# Mutating an antibody Fv against the POTRA domain of Outer envelope protein 80

The target is the POTRA domain of chloroplastic Outer envelope protein 80 from Arabidopsis thaliana: AEVNNISIRFLDRKTGEPTKGKTSPETILRQLTTKKGQVYSMLQGKRDVDTVLAMGIMEDVSIIPQPAGDSGKVDLIMNCVER

The starting Fv, with VH and VL each numbered sequentially: VH: EVQLVQSGAEVKKPGESLKISCKGSGYTFKYFSIGWVRQMPGKGLEWMGIIELENSRPRYSPSFQGQVTISADKSITTAYLQWSSLKASDTAMYYCARYANIGAETYDYWGQGTLVTVSS VL: DIVMTQTPLSSPVTLGQPASISCRSSQSLEISKLSSALSWLQQRPGQPPRLLIYKASNRASGVPDRFSGSGAGTDFTLKISRVEAEDVGVYYCMQDVWLVATFGGGTKVEIK

Predicted structure:
Amino acid sequence: AEVNNISIRFLDRKTGEPTKGKTSPETILRQLTTKKGQVYSMLQGKRDVDTVLAMGIMEDVSIIPQPAGDSGKVDLIMNCVER
Amino acid sequence: EVQLVQSGAEVKKPGESLKISCKGSGYTFKYFSIGWVRQMPGKGLEWMGIIELENSRPRYSPSFQGQVTISADKSITTAYLQWSSLKASDTAMYYCARYANIGAETYDYWGQGTLVTVSS
Amino acid sequence: DIVMTQTPLSSPVTLGQPASISCRSSQSLEISKLSSALSWLQQRPGQPPRLLIYKASNRASGVPDRFSGSGAGTDFTLKISRVEAEDVGVYYCMQDVWLVATFGGGTKVEIK
Repeated sequence: AEVNNISIRFLDRKTGEPTKGKTSPETILRQLTTKKGQVYSMLQGKRDVDTVLAMGIMEDVSIIPQPAGDSGKVDLIMNCVER
Repeated sequence: EVQLVQSGAEVKKPGESLKISCKGSGYTFKYFSIGWVRQMPGKGLEWMGIIELENSRPRYSPSFQGQVTISADKSITTAYLQWSSLKASDTAMYYCARYANIGAETYDYWGQGTLVTVSS
Repeated sequence: DIVMTQTPLSSPVTLGQPASISCRSSQSLEISKLSSALSWLQQRPGQPPRLLIYKASNRASGVPDRFSGSGAGTDFTLKISRVEAEDVGVYYCMQDVWLVATFGGGTKVEIK
């Protein structure tokens, strides 16, 4: 599926609920090789997760794909738990 | 403290509609997802789909796309699984489960199940 | 989609003896260098499924330490070091790496 949007979501360690976060989402986004308009690759997604983890400021990172409405595209949410 | 409570058992005839429910409590419902799993009598587990509650958008297994509707009403912290026209082959136990966003990053709490029996 | 294959289908075990369950995926389940999107569920007779192991090897809260998971990539194992009567039930592996989650066919553990 083609990537429609990529967003960053910070999660609270205890509750799993969204939180404000201390890291600029743009700092994280510019580390990613996955881009809007590309066909999503699970291998590329794994490498992006590893890259963000290697920044040393995250306790946990994962990518959650979601259908982008009826478009046949996918939205990606990168869940981040900061140290 | 997290609980998922499902609606009671249903006995239906083919062609009837049905909507079963899964009510969440003990957490902020809209920030999580609820998945649905079918278990036919004597068979294994089958993932049917999931609903992202923040945007109310469902996603389905290819096997169930077009066969059921997954929906939610955030104001009463409830997810739904719905058939417009039941078949005898819909006879099964149906579970809802909460998807954990961190830690486990999978289904960590499960409802008690709703038995649906469809027979002539 | 990703096919999950469990063996054995049935595992009769003497109380106090170990049990070992295998799960293989048709594609890699790696989500990072250190984790795979593979879970193990327990379903006791007449009960809903219960999460036992997540990310291949992490025990869920309240799960006894006699349960352990191992493996990475495409090959995963659940072990019960000393089977107790309460461990009777069906065990499933599950993956949710991509948009569609899938389960293994299940392994029935029973006391012989």

Every structure here is modelled, and each effect on binding comes from a calculation on the interface rather than from an experiment.

Round 1. VH Tyr27 to Phe, together with VH Tyr31 to Arg, is predicted to destabilize the complex. In the starting design, Tyr31 rests against target Glu17 and Pro18, while Tyr27 only grazes Glu17. The variant cannot be placed reliably, so the loss of a ring against that loop is only a possible cause. The starting design remains the current lead.

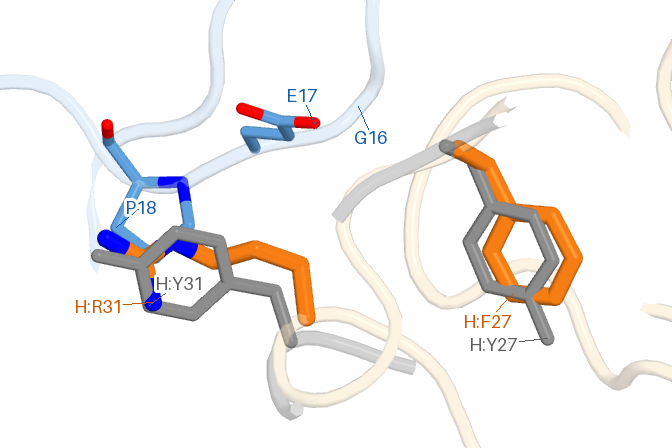
VH Tyr31 to Arg and VH Tyr27 to Phe, overlaid on the earlier pose, with old side chains gray, new ones orange and target Gly16, Glu17 and Pro18 blue. Here and below, any dashes link polar atoms that lie close in one sampled model; the description keeps to bonds found in a majority of the models.

Round 2. The pairing of VL Ser32 to Ala and VL Lys55 to Gln is computed to be unfavorable. Ser32 lightly touches a target helix, and Lys55 forms a salt bridge with target Asp60. No dependable structure emerges, but neutral glutamine cannot keep that charge pair, which may contribute.

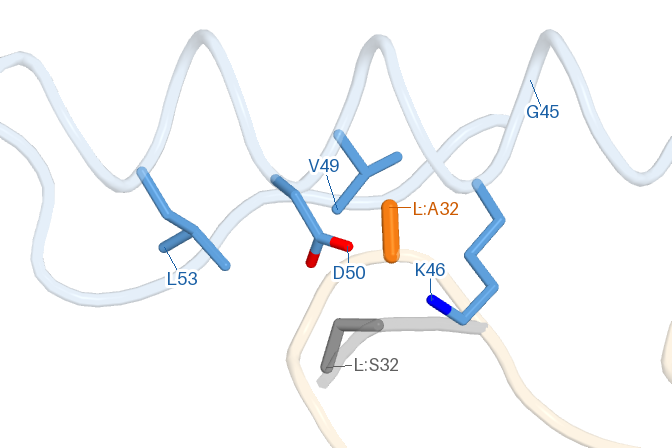
VL Ser32 to Ala, overlaid on the earlier pose near target Lys46, Val49 and Asp50.

Round 3. VH Glu52 to Tyr with VL Ile31 to Ala is predicted to be neutral. Tyrosine gives up a hydrogen bond to target Gln66 but lies against both Gln66 and Pro67. Alanine loses only a faint contact with target Val49. These exchanges may offset one another, and the current lead is unchanged.

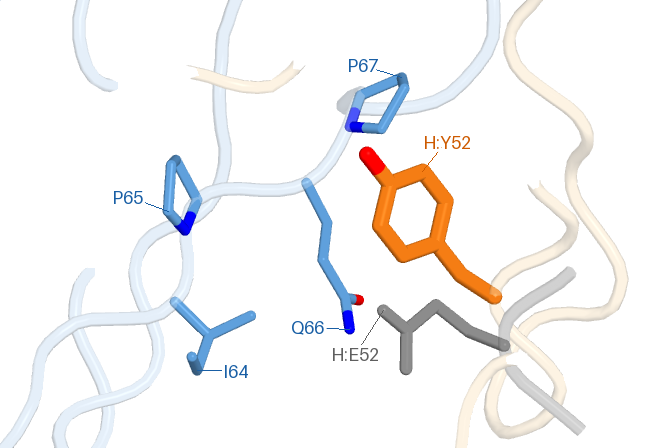
VH Glu52 to Tyr beside target Pro65, Gln66 and Pro67.

Round 4. Combining VH Phe32 to Tyr with VL Ser32 to Phe is predicted to be deleterious. VH Phe32 sits against target Gly16 and Glu17, and VL Ser32 skims the helix at target Lys46, Val49 and Asp50. Either larger side chain could crowd its site, though the variant's placement is too uncertain to tell.

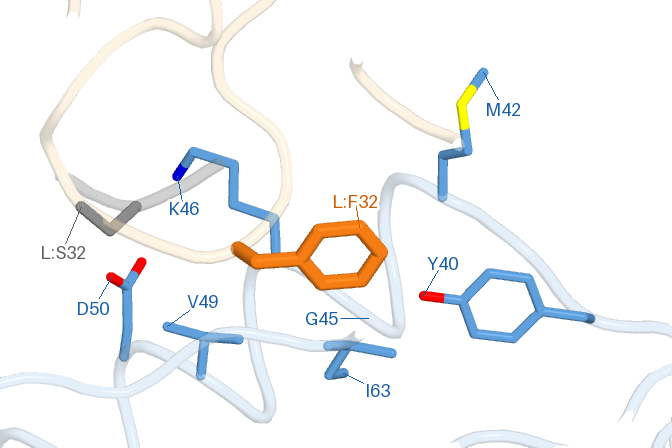
VL Ser32 to Phe, overlaid on the earlier pose near target Lys46, Val49 and Asp50.

Round 5. VH Glu52 to Tyr, this time with VH Glu105 to Phe, is predicted to stabilize the complex. Tyr52 again covers target Gln66 and Pro67. In CDR-H3, Glu105 holds a negative charge near target Asp60, whereas phenylalanine is uncharged and meets target Ser62. Given round 3, relief of repulsion is a plausible explanation, although neither mutation is tested alone. Both enter the current lead.

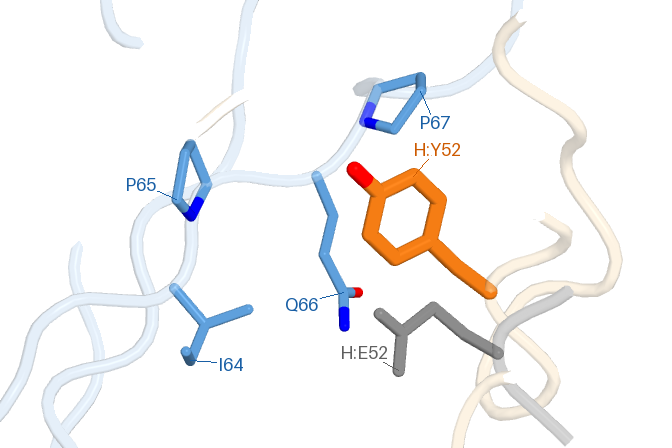
VH Glu52 to Tyr along the target strand from Ile64 to Pro67.

Round 6. VH Ile102 to Arg plus VL Ile31 to Leu is computed to be strongly unfavorable. Ile102 nestles against target Arg13, Gly16 and Val81, while Ile31 is peripheral. A new arginine near target Arg13 could replace nonpolar contact with repulsion, but there is no trustworthy model to confirm this.

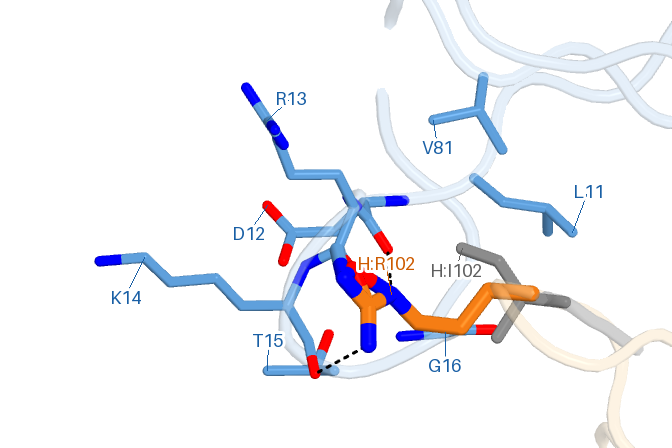
VH Ile102 to Arg near target Leu11, Arg13, Gly16 and Val81.

Round 7. For VL Leu99 to Ser, the predicted effect is neutral. Leucine contacts target Pro65, and serine makes no lasting contact, but neighboring VL Trp98 picks up target Ile63. That gain may compensate for the smaller side chain. The current lead keeps leucine.

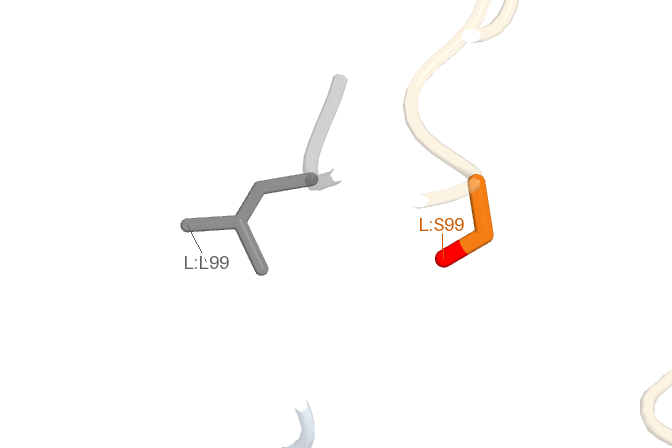
VL Leu99 to Ser, with the old binder overlaid on the new pose and no target residue near enough to draw.

Round 8. VL Lys33 to Phe leaves the computed stability essentially unchanged. Both residues lean on target Asp50 and hydrogen-bond to it through their backbone. A backbone bond needs no particular side chain, which probably explains the tolerance. The mutation is not carried forward.

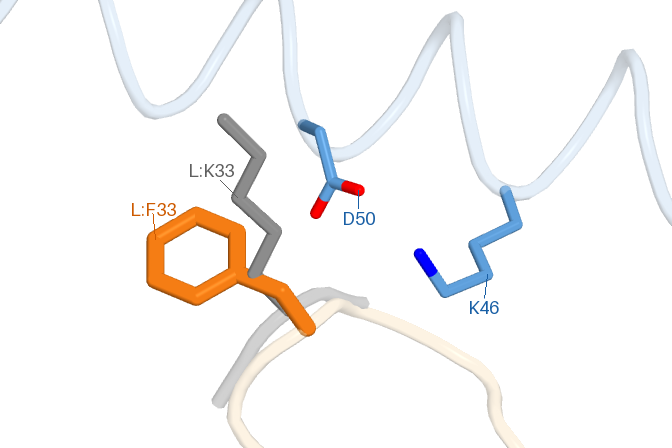
VL Lys33 to Phe beside target Lys46 and Asp50.

Round 9. Together, VH Tyr52 to Asp and VL Trp98 to Gln are predicted to destabilize the complex severely. In the current lead, Tyr52 covers target Gln66 and Pro67, and Trp98 covers target Tyr40, Ser41 and Met42. Smaller polar residues presumably leave these surfaces poorly filled, though the variant finds no reliable orientation.

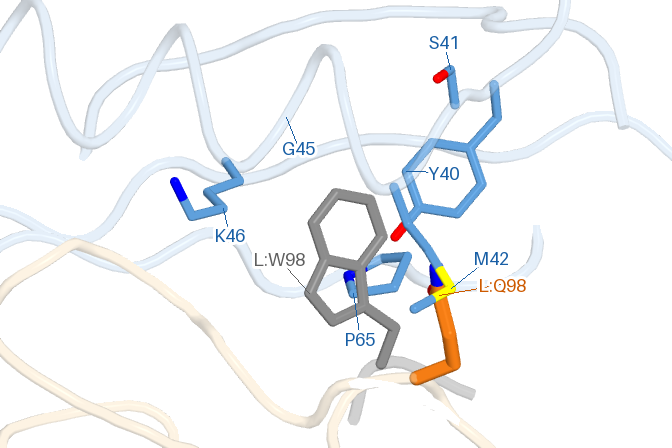
VL Trp98 to Gln, overlaid on the earlier pose near target Tyr40, Ser41 and Met42.

Round 10. VH Tyr31 to Trp with VH Arg59 to Phe is predicted to be highly beneficial. Tyr31 at this stage contacts only target Pro18, whereas tryptophan spans Glu17 too. Phe59 keeps arginine's contact with target Pro67, and VL Trp98 gains target Val74 and Leu76. Aromatic faces often stack well on proline, which could help at either site, but their contributions cannot be separated. This variant becomes the current lead.

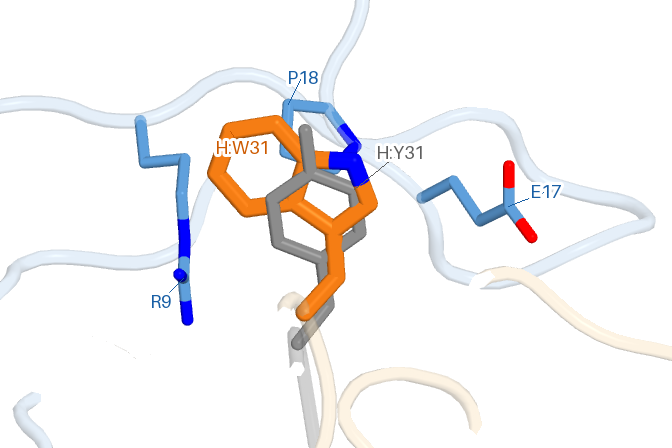
VH Tyr31 to Trp beside target Arg9, Glu17 and Pro18.

Round 11. VH Phe59 to Val and VL Ser32 to Tyr are jointly computed to be very unfavorable. Phe59 lies on target Pro67, and Ser32 brushes the helix between target Lys46 and Leu53. Removing one ring or crowding in the other could be responsible, and the new geometry is too doubtful to decide.

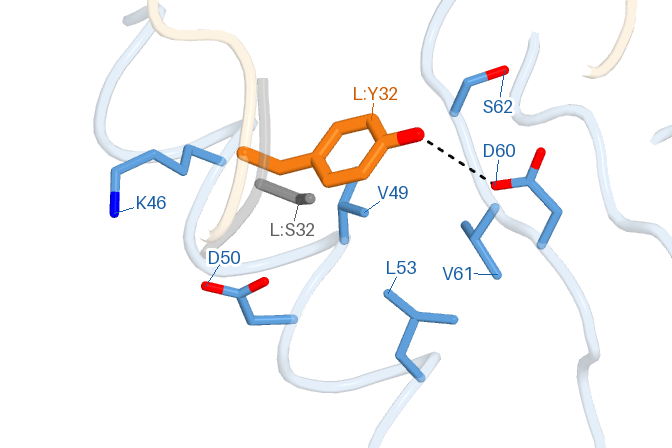
VL Ser32 to Tyr near target Val49, Asp50, Leu53 and Asp60.

Round 12. With VH Tyr27 to Gly and VL Glu30 to Asp, a large destabilization is predicted. Glu30 forms a salt bridge with target Lys46, while Tyr27 hardly reaches target Glu17. Aspartate may be too short for the bridge, and glycine may loosen CDR-H1. Without a credible structure, both ideas remain conjecture.

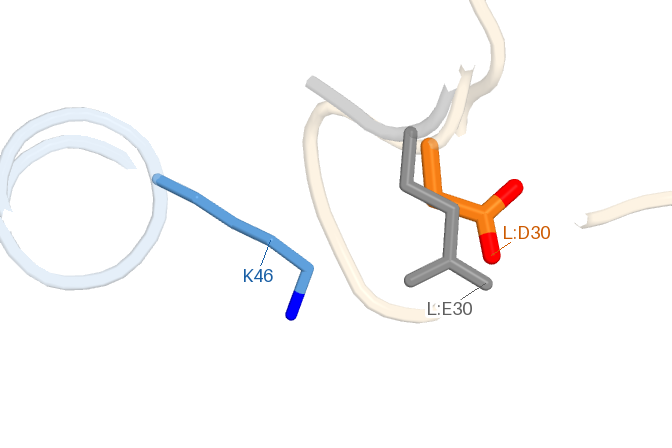
VL Glu30 to Asp, overlaid on the earlier pose beside target Lys46.

Round 13. VH Tyr52 to Val alongside VL Glu30 to Arg is predicted to be strongly deleterious. The pair removes the ring from target Gln66 and Pro67 and reverses the charge facing target Lys46. Lost packing and repulsion are both reasonable suspects, although the variant's own contacts are unresolved.

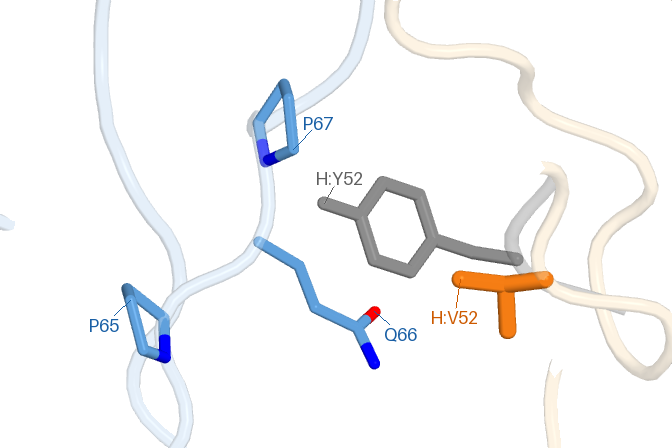
VH Tyr52 to Val, overlaid on the earlier pose near target Pro65, Gln66 and Pro67.

Round 14. The combination of VH Ile102 to Tyr and VL Leu99 to Gln is computed to be highly unfavorable. Tyr102 keeps target Gly16 but loses Arg13 and Val81, and Gln99 meets target Ile64 instead of Pro65, Gln66 and Pro67. VH Phe32 also comes away from target Gly16 and Glu17, while VH Thr28 trades its backbone hydrogen bond to Glu17 for packing. The disturbance thus appears to spread beyond the mutated sites.

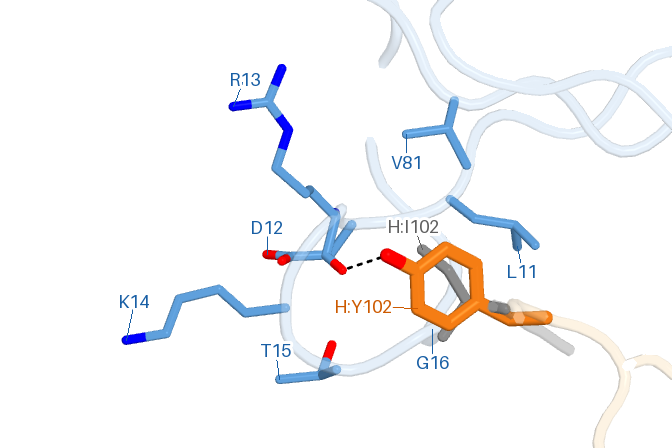
VH Ile102 to Tyr near target Arg13, Gly16 and Val81.

Round 15. VH Glu54 to Asp with VL Trp98 to Val is predicted to destabilize the complex greatly. Glu54 pairs with target Arg9, and Trp98 now occupies a hydrophobic patch of target Tyr40, Met42, Pro65, Val74 and Leu76. Either shorter replacement may fail to reach its partners, but the variant cannot be positioned with confidence.

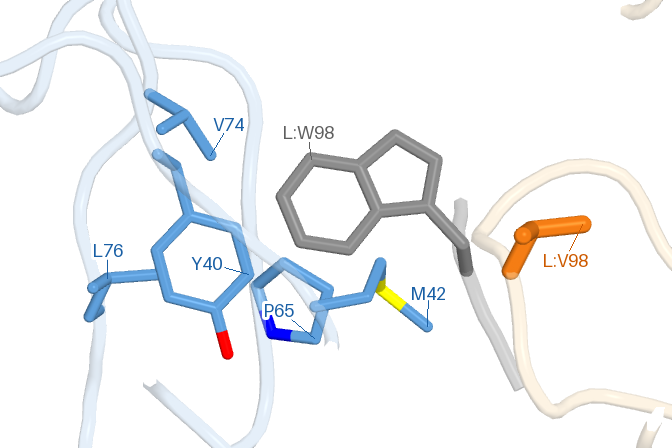
VL Trp98 to Val, overlaid on the earlier pose among target Tyr40, Met42, Pro65, Val74 and Leu76.

Round 16. On its own, VH Ala104 to Gly is computed to be favorable. Alanine has no persistent contact with the target, while glycine just reaches target Asp60, and VH Asn101 gains contact with target Leu11. Removing the methyl group may let CDR-H3 settle more closely, which would make the benefit largely indirect. Gly104 joins the current lead.

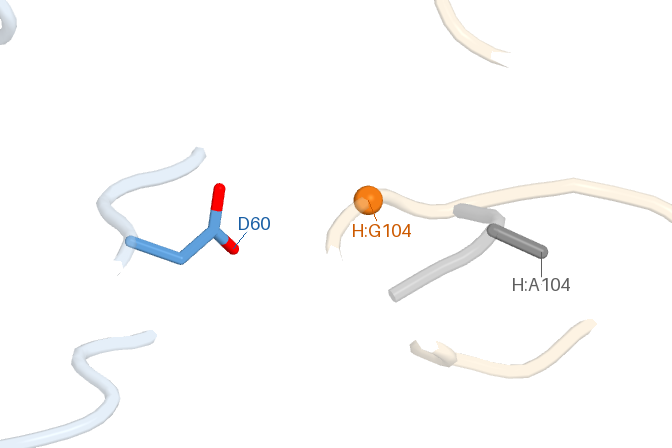
VH Ala104 to Gly beside target Asp60.

Round 17. The single mutation VH Tyr52 to Gln is predicted to be severely deleterious. Glutamine retains target Gln66 but loses Pro67, which also slips away from VL Leu99. This suggests that coverage of Pro67 matters in the current lead. Tyrosine brings no net gain over glutamate in round 3, however, so its value may depend on the surrounding residues.

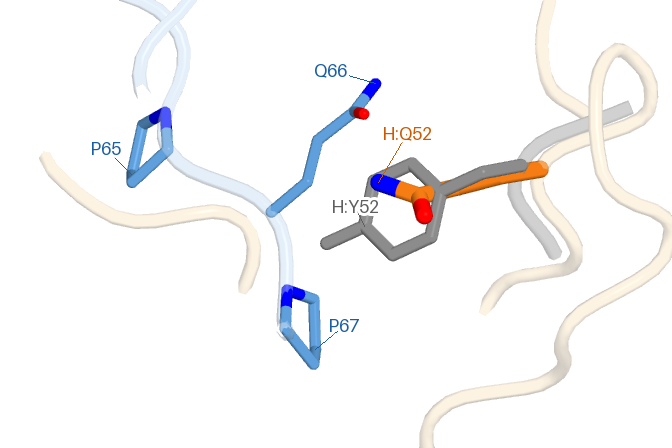
VH Tyr52 to Gln beside target Pro65, Gln66 and Pro67.

Round 18. VH Phe59 to Val, now with VL Ser32 to Arg, is computed to be strongly unfavorable. Val59 still touches target Pro67, though VL Leu99 no longer does. Arg32 lies along target Val49 and Leu53, forms a salt bridge with Asp60 and hydrogen-bonds to the Val61 backbone. VH Glu54 and Asn55 also gain hydrogen bonds, to target Gln66 and the Pro67 backbone respectively. These mostly added contacts do not explain the result.

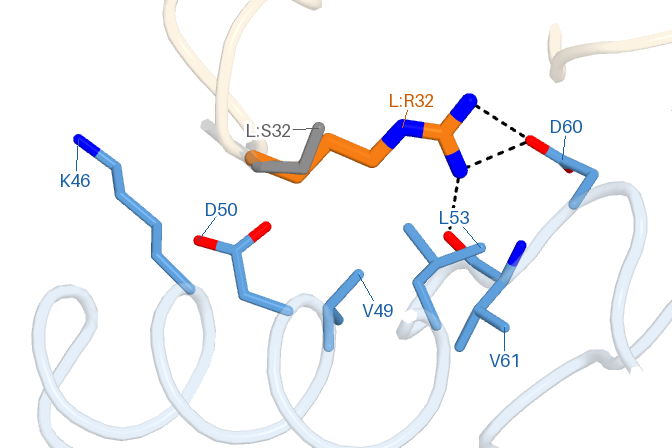
VL Ser32 to Arg near target Val49, Leu53, Asp60 and Val61.

The best design overall is the lead from round 16, which is predicted to be far more favorable than the start and has a confidently modelled interface. Its VL is unchanged, and its VH carries Tyr31 to Trp, Glu52 to Tyr, Arg59 to Phe, Ala104 to Gly and Glu105 to Phe.

Final sequence: VH: EVQLVQSGAEVKKPGESLKISCKGSGYTFKWFSIGWVRQMPGKGLEWMGIIYLENSRPFYSPSFQGQVTISADKSITTAYLQWSSLKASDTAMYYCARYANIGGFTYDYWGQGTLVTVSS VL: DIVMTQTPLSSPVTLGQPASISCRSSQSLEISKLSSALSWLQQRPGQPPRLLIYKASNRASGVPDRFSGSGAGTDFTLKISRVEAEDVGVYYCMQDVWLVATFGGGTKVEIK

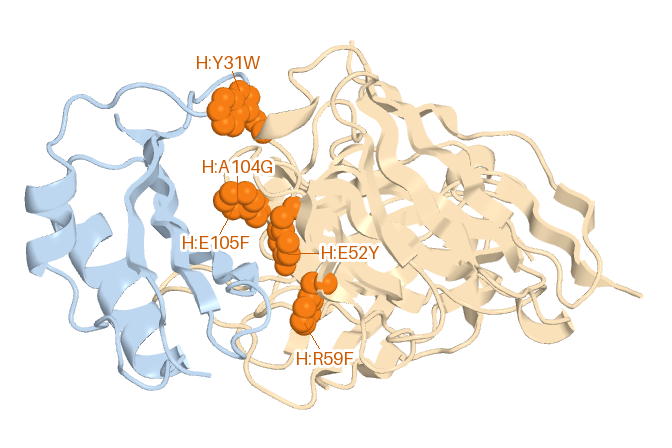
The final complex, with the target pale blue, the binder pale orange and side chains that differ from the start as orange spheres.

Against this target, the predictions favor aromatic side chains on prolines and nonpolar surfaces. VH Trp31 and Phe32 cover the target loop from Gly16 to Pro18, and VH Tyr52 and Phe59 meet target Pro67. VL Trp98 fills the patch around target Tyr40 and Met42, while VH Phe105 ends up against target Leu11, Ser62, Ile64 and Asn79. Single mutations directly support tyrosine at VH 52 and glycine at VH 104; the other preferences rest on paired mutations and modelled contacts.

The predictions also favor keeping complementary charges with enough reach: VH Glu54 for target Arg9, VL Glu30 for target Lys46, and VL Lys55 for target Asp60. VL 33 tolerates phenylalanine and VL 99 tolerates serine, at least in the lead on which they are tried. With the same caution about pairs, the predictions argue against an acidic residue at VH 105, shrinking VL Trp98 or VH Phe59, arginine or tyrosine at VH 102, and replacing VL Ser32, even when the variant appears to gain contacts.